Substitutions in a nanobody directed at a Streptomyces TetR family protein

The surface that the binder covers is built mostly from helices, with a few loop residues, and mixes charged side chains with aliphatic and aromatic ones. It belongs to a TetR family transcriptional regulator C-terminal domain-containing protein from an unclassified Streptomyces. All structures and binding outcomes here are computed, and none comes from an assay.

Target sequence: MFYGTLDAEAPDPLRLFQLMVDHAEFNVTQPGLAQMYALLAAEACNEEHPAHAYFRDRYDRVVGFIERCLRHGVANGALRQGIDCNAVAREILAVSDGFQLQWGLSGGHWDMPGALRGYLDRLARTLTTDGRGLAVDS

Starting nanobody (VHH) sequence: QVQLQESGGGLVQAGGSLRLSCAASGSIESFVGIGWYRQAPGKQRELVAVIKPSKINYADSVKGRFTISRDNAKNTVYLQMDSLRPEDTAVYYCNAYRFFDQVLDYWGQGTQVTVSS

In silico complex, binder last:
């Protein structure tokens, strides 16, 4: 029926966190492309930049997606009540972007995916109702 | 929009082998992960094997018996299943994902694998 069709369900927050680590591992295999995108996004902060609206809207969509995944986890009891899901989503994206920048400046000589895993593991331990973090991935 | 099509399923006796194929309608090099899940009757869908950029992950129940591989030129992923057991009976699904401004999951229709004793 719908192979290759996107399913609308938001993923479980811990699965989202794992997918973000997987994405970071993918990005370090694409150094030129990842750096080009980061440069364009930084330049687009200028409101007169022709891509300003595109990057603003993209960042809103990414924050919104992460926020929906967190709210899903709160609703189903995987995450604690009282989480400011928008603020946490913005923090997650900010840390990911900042780590990407630091990785680029290091010349690729820093274990950025491992650092992101550590951050998301610590964050997950503060958010989950049972205090668990990310599964150990050897 | 990428389409995934599984093939190679069937009936096999315990101890036998099968090779599943997953043909993609586009490049598989752009996916963050690509692999196989399975779902037995009355059970939840579970990971079997996935190729990620720096590693391959296998479910503990299939390690040493199943091997995942890919052919980027043919946009195809394979699951070689050896030493099959009746508990491997399930519908096997190809899955690929990428992260853009949200997680984009792609699933095949599934192929049945039945292992008789």
């Amino acid at each position: 029926m719908f192979y290759g069709t996107l399913d609308a369900e938001a993923p479980d927050p811990l699965r989202l966190f794992q997918l973000m680590v997987d994405h970071a591992e993918f990005n370090v295999t694409q150094p030129g492309l990842a750096q080009m995108y980061a440069l364009l996004a930084a330049e687009a902060c200028n409101e007169e930049h022709p891509a300003h609206a595109y990057f603003r809207d993209r960042y809103d969509r990414v924050v919104g997606f992460i926020e929906r995944c967190l709210r899903h986890g709160v609703a189903n009891g995987a995450l604690r009540q009282g989480i400011d899901c928008n603020a946490v989503a913005r923090e997650i994206l900010a840390v990911s972007d900042g780590f990407q920048l630091q990785w680029g400046l290091s010349g690729g000589h820093w274990d950025m995916p491992g650092a992101l895993r550590g951050y998301l593991d610590r964050l997950a331990r503060t958010l989950t109702t049972d205090g668990r973090g990310l599964a150990v991935d050897s | 929009q990428v389409q995934l099509q599984e093939s190679g399923g069937g009936l096999v006796q315990a101890g036998g082998s099968l090779r599943l194929s997953c043909a993609a309608s586009g490049s598989i090099e752009s996916f963050v992960g690509i692999g196989w899940y399975r779902q037995a009757p009355g059970k939840q869908r579970e990971l079997v094997a996935v190729i990620k950029p720096s590693k391959i992950n296998y479910a503990d129940s299939v390690k040493g018996r199943f091997t995942i591989s890919r052919d980027n030129a043919k946009n195809t992923v394979y699951l070689q299943m050896d030493s099959l057991r009746p508990e491997d009976t399930a519908v096997y699904y190809c899955n690929a994902y990428r992260f853009f401004d949200q997680v984009l999951d792609y699933w095949g229709q599934g192929t049945q694998v039945t292992v008789s004793s």

Numbering runs sequentially along each chain, without an antibody scheme. Each variant is built on and compared with the template, the best design so far. The first template is the starting nanobody, which has no reliably modelled position on the target.

Carrying K55Y and N57R in CDR2, the binder is predicted to be impaired in binding. The positive charge moves along the loop and an aromatic ring is added, but neither design docks convincingly, so contacts offer no explanation. The template stays.

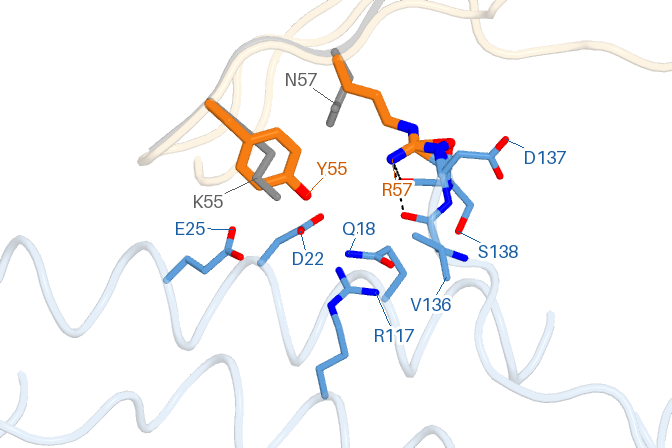
Binder N57R and K55Y near target Q18, D22 and E25, with old side chains gray, new ones orange and target residues blue. Here and below, any dashes link polar atoms that lie close in one sampled model; some don't hold up in repeat predictions, and the text doesn't count them.

The variant with F31S in CDR1, P53L in CDR2 and F99R in CDR3 has decreased predicted affinity. It gives up two aromatic rings and a rigid proline, but its placement is too uncertain to show which loss matters. It is set aside.

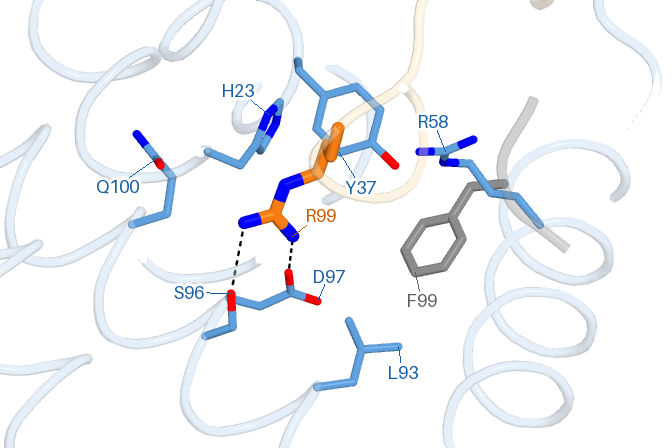
F99R near target H23, Y37 and R58, with the old binder overlaid on the new pose.

Combining K52H in CDR2 with D101W in CDR3 likely disfavors complex formation. Rings replace two charged side chains, again without a dependable binding mode to interpret. The starting sequence remains the template.

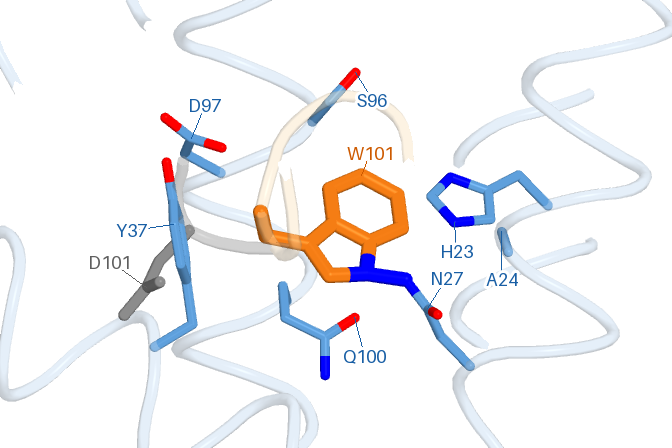
D101W near target H23, N27 and Y37, with the old binder overlaid on the new pose.

With S54R in CDR2 and F99W in CDR3, the modelled hold on the target tightens. A defined complex now appears, in which binder R54 forms a salt bridge with target E25 and binder W99 rests against target L16, M20 and H23. Arginine has the reach and charge to meet a glutamate, while the indole offers more nonpolar surface than a phenyl ring. Either or both could be responsible, and the pair enters the template.

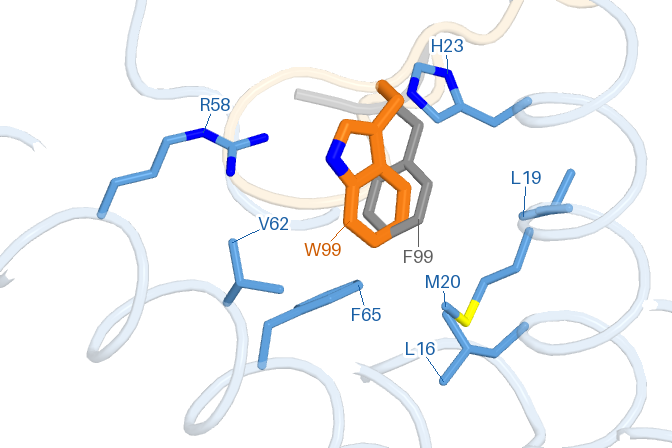
F99W among target L16, L19, M20 and H23.

Carrying N57G in CDR2 and V103T in CDR3, the binder is expected to bind less well. Binder N57 loses its hydrogen bond to the backbone of target S138. Binder V103 lay against target L19 and F65, whereas threonine only grazes target G4, suggesting that a hydroxyl suits that nonpolar patch poorly. The binder also shifts, losing the backbone hydrogen bond from its F100 to target R58. Neither substitution is kept.

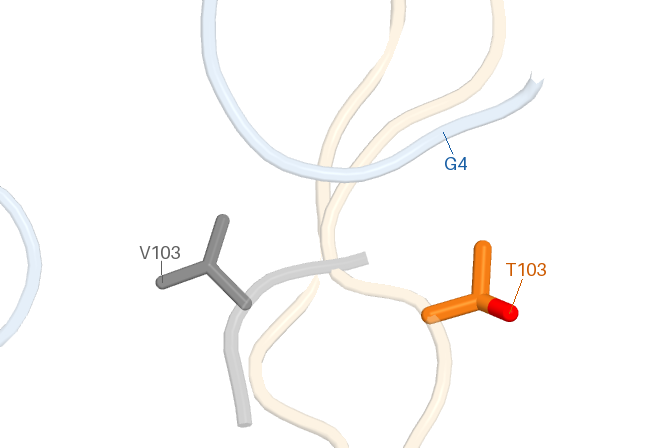
V103T and target G4, with the old binder overlaid on the new pose.

The variant with G33L in CDR1 and Y97F and V103I in CDR3 has increased predicted affinity. Leucine reaches target D22, where glycine made no lasting contact. Binder F97 stays against target L19 but lacks the tyrosine's hydrogen bond to D22, and the larger binder I103 meets target L16 and F65. The binder repositions, bringing its Q5 to target Y3, its R54 to target T29 and its K55 into a salt bridge with target D137. Added nonpolar surface plausibly outweighs the lost hydrogen bond. All three substitutions are carried forward.

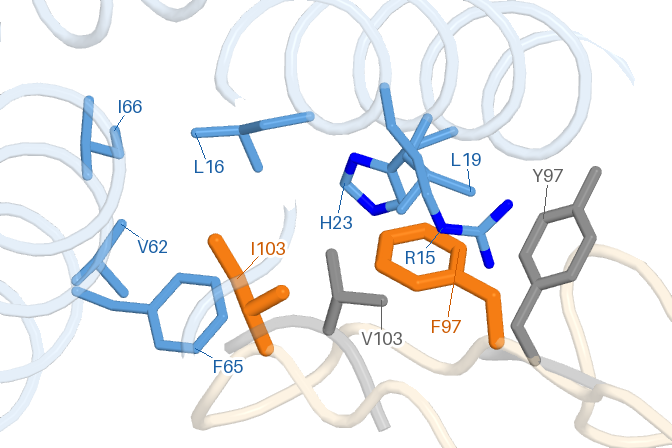
V103I and Y97F near target L16, L19 and F65.

Together, P53A in CDR2 and I103Q and D105K in CDR3 likely disfavor complex formation, and strongly so. The variant can no longer be placed reliably. In the template, binder P53 lies against target E25 and F26, binder I103 against L16 and F65, and binder D105 pairs with R15. Lysine would be expected to repel that arginine, and glutamine is polar for its surroundings, but the effects cannot be separated. The template stays.

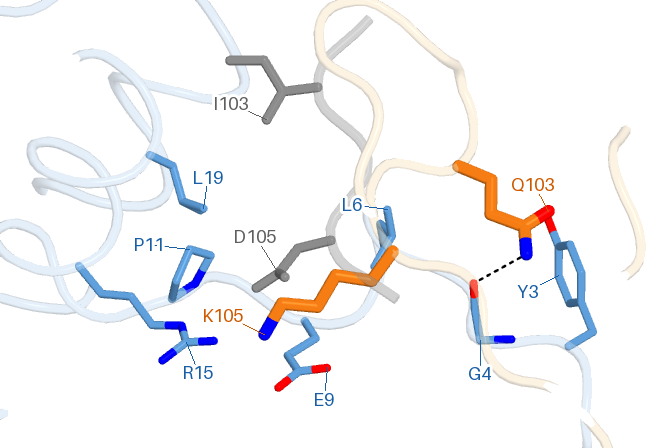
D105K and I103Q near target P11, R15 and L19.

With E29F in CDR1 and D101G in CDR3, the predicted hold loosens greatly. Binder E29 only brushed target F26, and phenylalanine finds no steady partner. Binder D101 held target R61 through a salt bridge and a backbone hydrogen bond, whereas glycine merely skims target R58 and V62. The neighboring binder F100 loses its backbone bond to R58, so a more flexible loop may be part of the cost. Both substitutions are dropped.

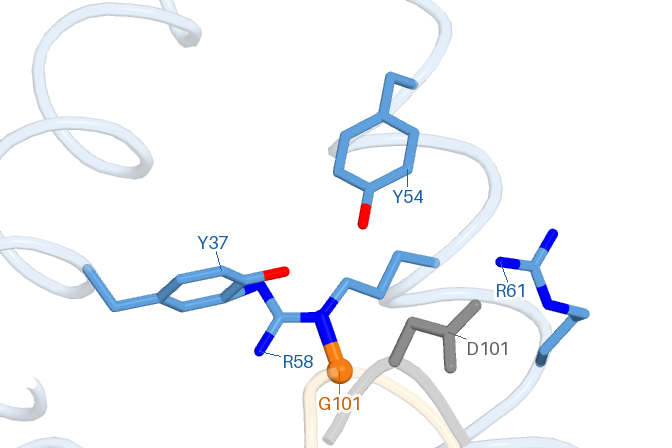
D101G near target Y37, R58 and R61.

Carrying D101W and D105E in CDR3, the binder is impaired in modelled binding. Tryptophan trades the bonds to target R61 for contact with target Y54, while glutamate preserves the salt bridge to target R15. The binder moves, and its R54 gains a salt bridge with target D111, but its framework Y37 loses a hydrogen bond to R15 and its K52 leaves target D22. The exchange appears unprofitable, and the template stands.

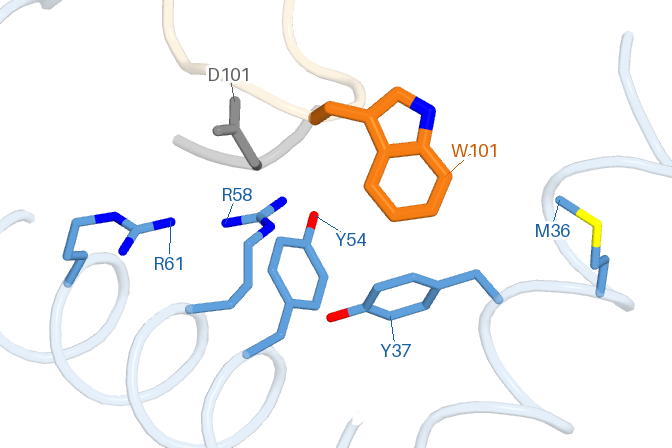
D101W near target Y54, R58 and R61.

The variant with V32P in CDR1 and D101I and I103F in CDR3 has decreased computed affinity. Proline retains the valine's contacts with target H23 and F26 but loses D22. Binder I101 lies against target L33 and Y37 instead of R61, and binder F103 leaves target L16 and F65 for L6. The ring may be too bulky for the isoleucine's place, although the whole binder shifts, also breaking the bond from its Y37 to target R15. None of these is retained.

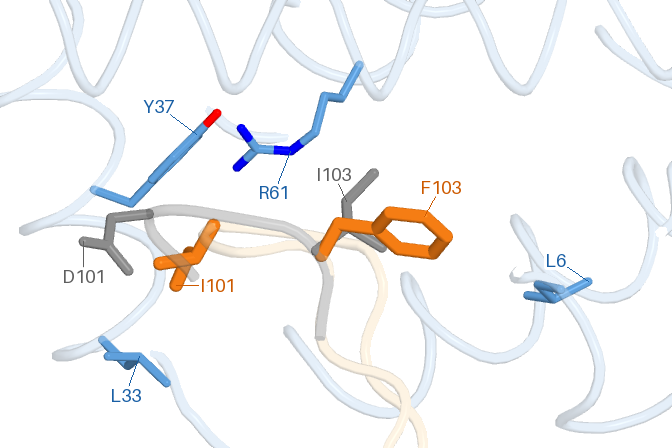
D101I and I103F near target L6, L33 and Y37, with the old binder overlaid on the new pose.

Pairing E29D in CDR1 with L104G in CDR3 likely favors complex formation. Aspartate brushes target F26 as glutamate did, and glycine grazes target F65 where leucine had no steady contact. Removing an unengaged side chain may let CDR3 settle, since binder F100 gains contact with target R58 and binder D105 with target P11. Binder L33 also reaches target L19. Binder D101 loses its bonds to target R61, which therefore seem dispensable. This variant becomes the template.

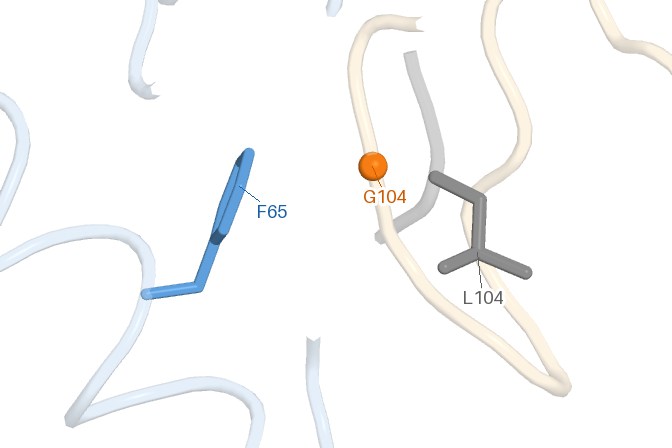
L104G beside target F65.

With F31Q in CDR1 and F100L in CDR3, the computed hold loosens. Glutamine lies closer against target F26 than phenylalanine did, but the adjacent binder V32 loses target D22, H23 and F26. Binder L100 keeps the contact and backbone hydrogen bond with target R58 but no longer meets target Y37, which probably suits an aromatic partner better. The template is unchanged.

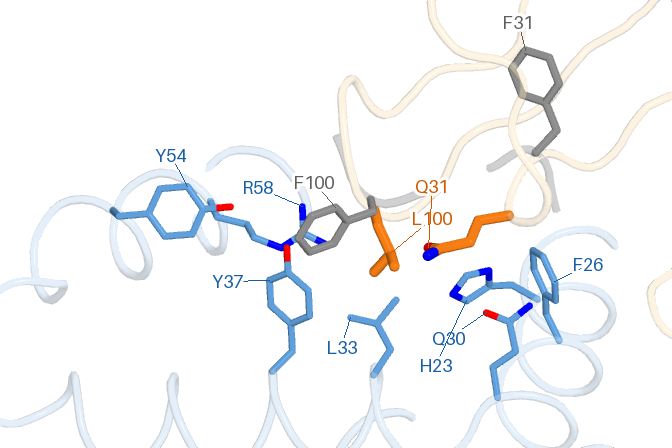
F100L and F31Q near target F26, Y37 and R58.

Carrying R54L in CDR2 and N95Q and D105E in CDR3, the binder is predicted to bind more weakly. Leucine touches target E25 but cannot form the salt bridge, and it misses target T29. Binder Q95 loses the asparagine's hydrogen bond to target R15, and binder E105 keeps its salt bridge there but leaves target P11 and L19 as the binder shifts. The shorter side chains seem to fit better around R15. The variant is set aside.

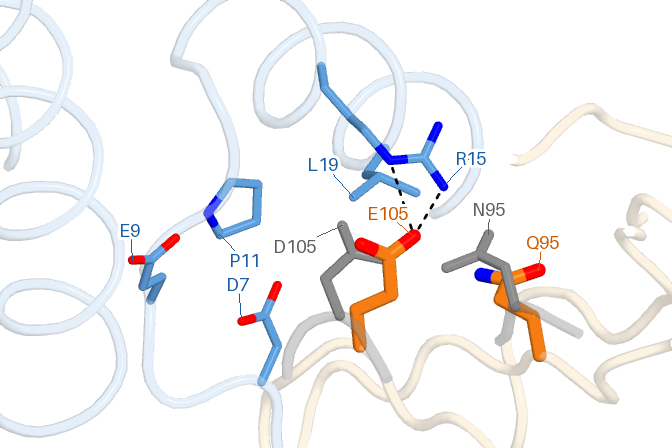
D105E and N95Q near target P11, R15 and L19.

The variant with F31I in CDR1 and I103V in CDR3 roughly maintains its predicted affinity. Position 31 still only brushes target F26, and valine covers target V62 and F65, as isoleucine does in this template. Either branched side chain apparently serves. Binder D101 regains a backbone bond to target R61, while binder F100 loses side-chain contact with R58. With no clear gain, the template stays.

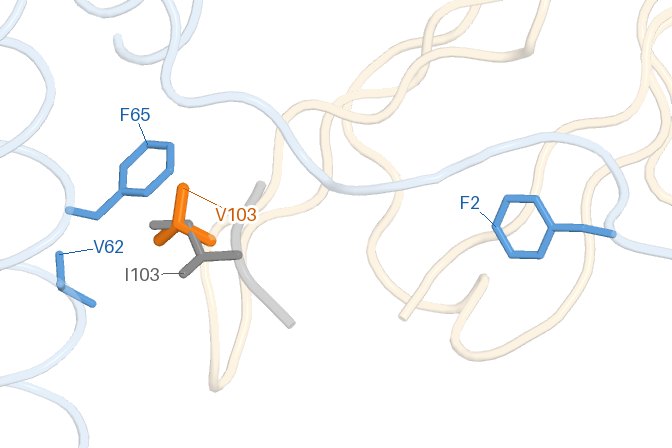
I103V near target F2, V62 and F65.

Combining S30R in CDR1 with R98V and Q102D in CDR3 likely favors complex formation. Position 30 only grazes target F26 before and after, and the other two make no lasting contact, so their own contacts do not explain the result. The effect may be indirect, as binder W99 now reaches target L93, and binder F100 trades side-chain contact with target R58 for target F26 and L33. All three substitutions join the template.

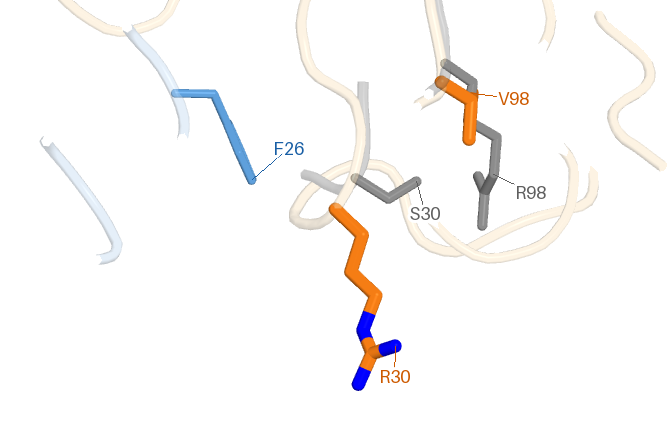
S30R and R98V, with target F26.

With F31I and L33T in CDR1 and R54L in CDR2, the modelled hold loosens. Isoleucine still brushes target F26 and threonine still meets target D22, but leucine again forfeits the salt bridge to target E25. Binder W99 also loses its hydrogen bonds to target H23 and R58 and its contact with L93. A restored salt bridge between binder D101 and target R61 evidently fails to compensate, and the template stays.

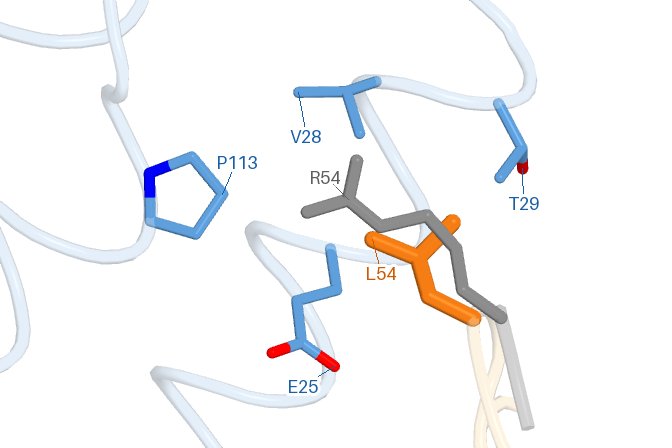
R54L near target E25, V28 and T29.

The best design overall carries E29D, S30R, G33L, S54R, Y97F, R98V, F99W, Q102D, V103I and L104G. It is predicted to bind far better than the starting nanobody, with a confidently modelled interface.

Final sequence: QVQLQESGGGLVQAGGSLRLSCAASGSIDRFVLIGWYRQAPGKQRELVAVIKPRKINYADSVKGRFTISRDNAKNTVYLQMDSLRPEDTAVYYCNAFVWFDDIGDYWGQGTQVTVSS

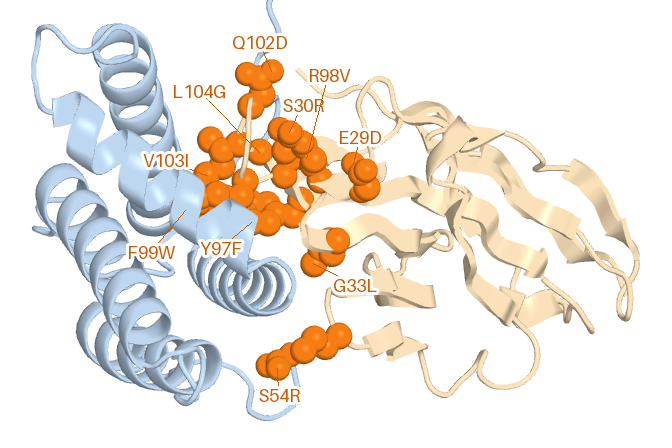
The final complex, with the target pale blue, the binder pale orange and side chains that differ from the start as orange spheres.

For this target, the predictions favor a nonpolar CDR3 core flanked by matched charges, although substitutions were always made in groups and individual roles are inferred. At the center, binder W99 lies against target M20, H23, V62 and L93 and hydrogen bonds to H23 and, through the backbone, R58. Aromatic binder F97 covers target L19 and F65, and binder F100 covers target F26, L33 and Y37. Position 103 suits isoleucine or valine against target V62 and F65, and binder V32, L33 and P53 add compact nonpolar contacts along the target stretch from D22 to F26.

Around this core, the models favor binder K52 and R54 opposite target D22 and E25, and binder D105, N95 and Y37 around target R15. They argue against polar or aromatic residues at binder position 103, leucine at 54 or 100, and longer side chains at 95 or 105, especially a positive one at 105. Aspartate remains the preferred residue at 101, since every variant replacing it fares worse, even though its salt bridge to target R61 appears optional.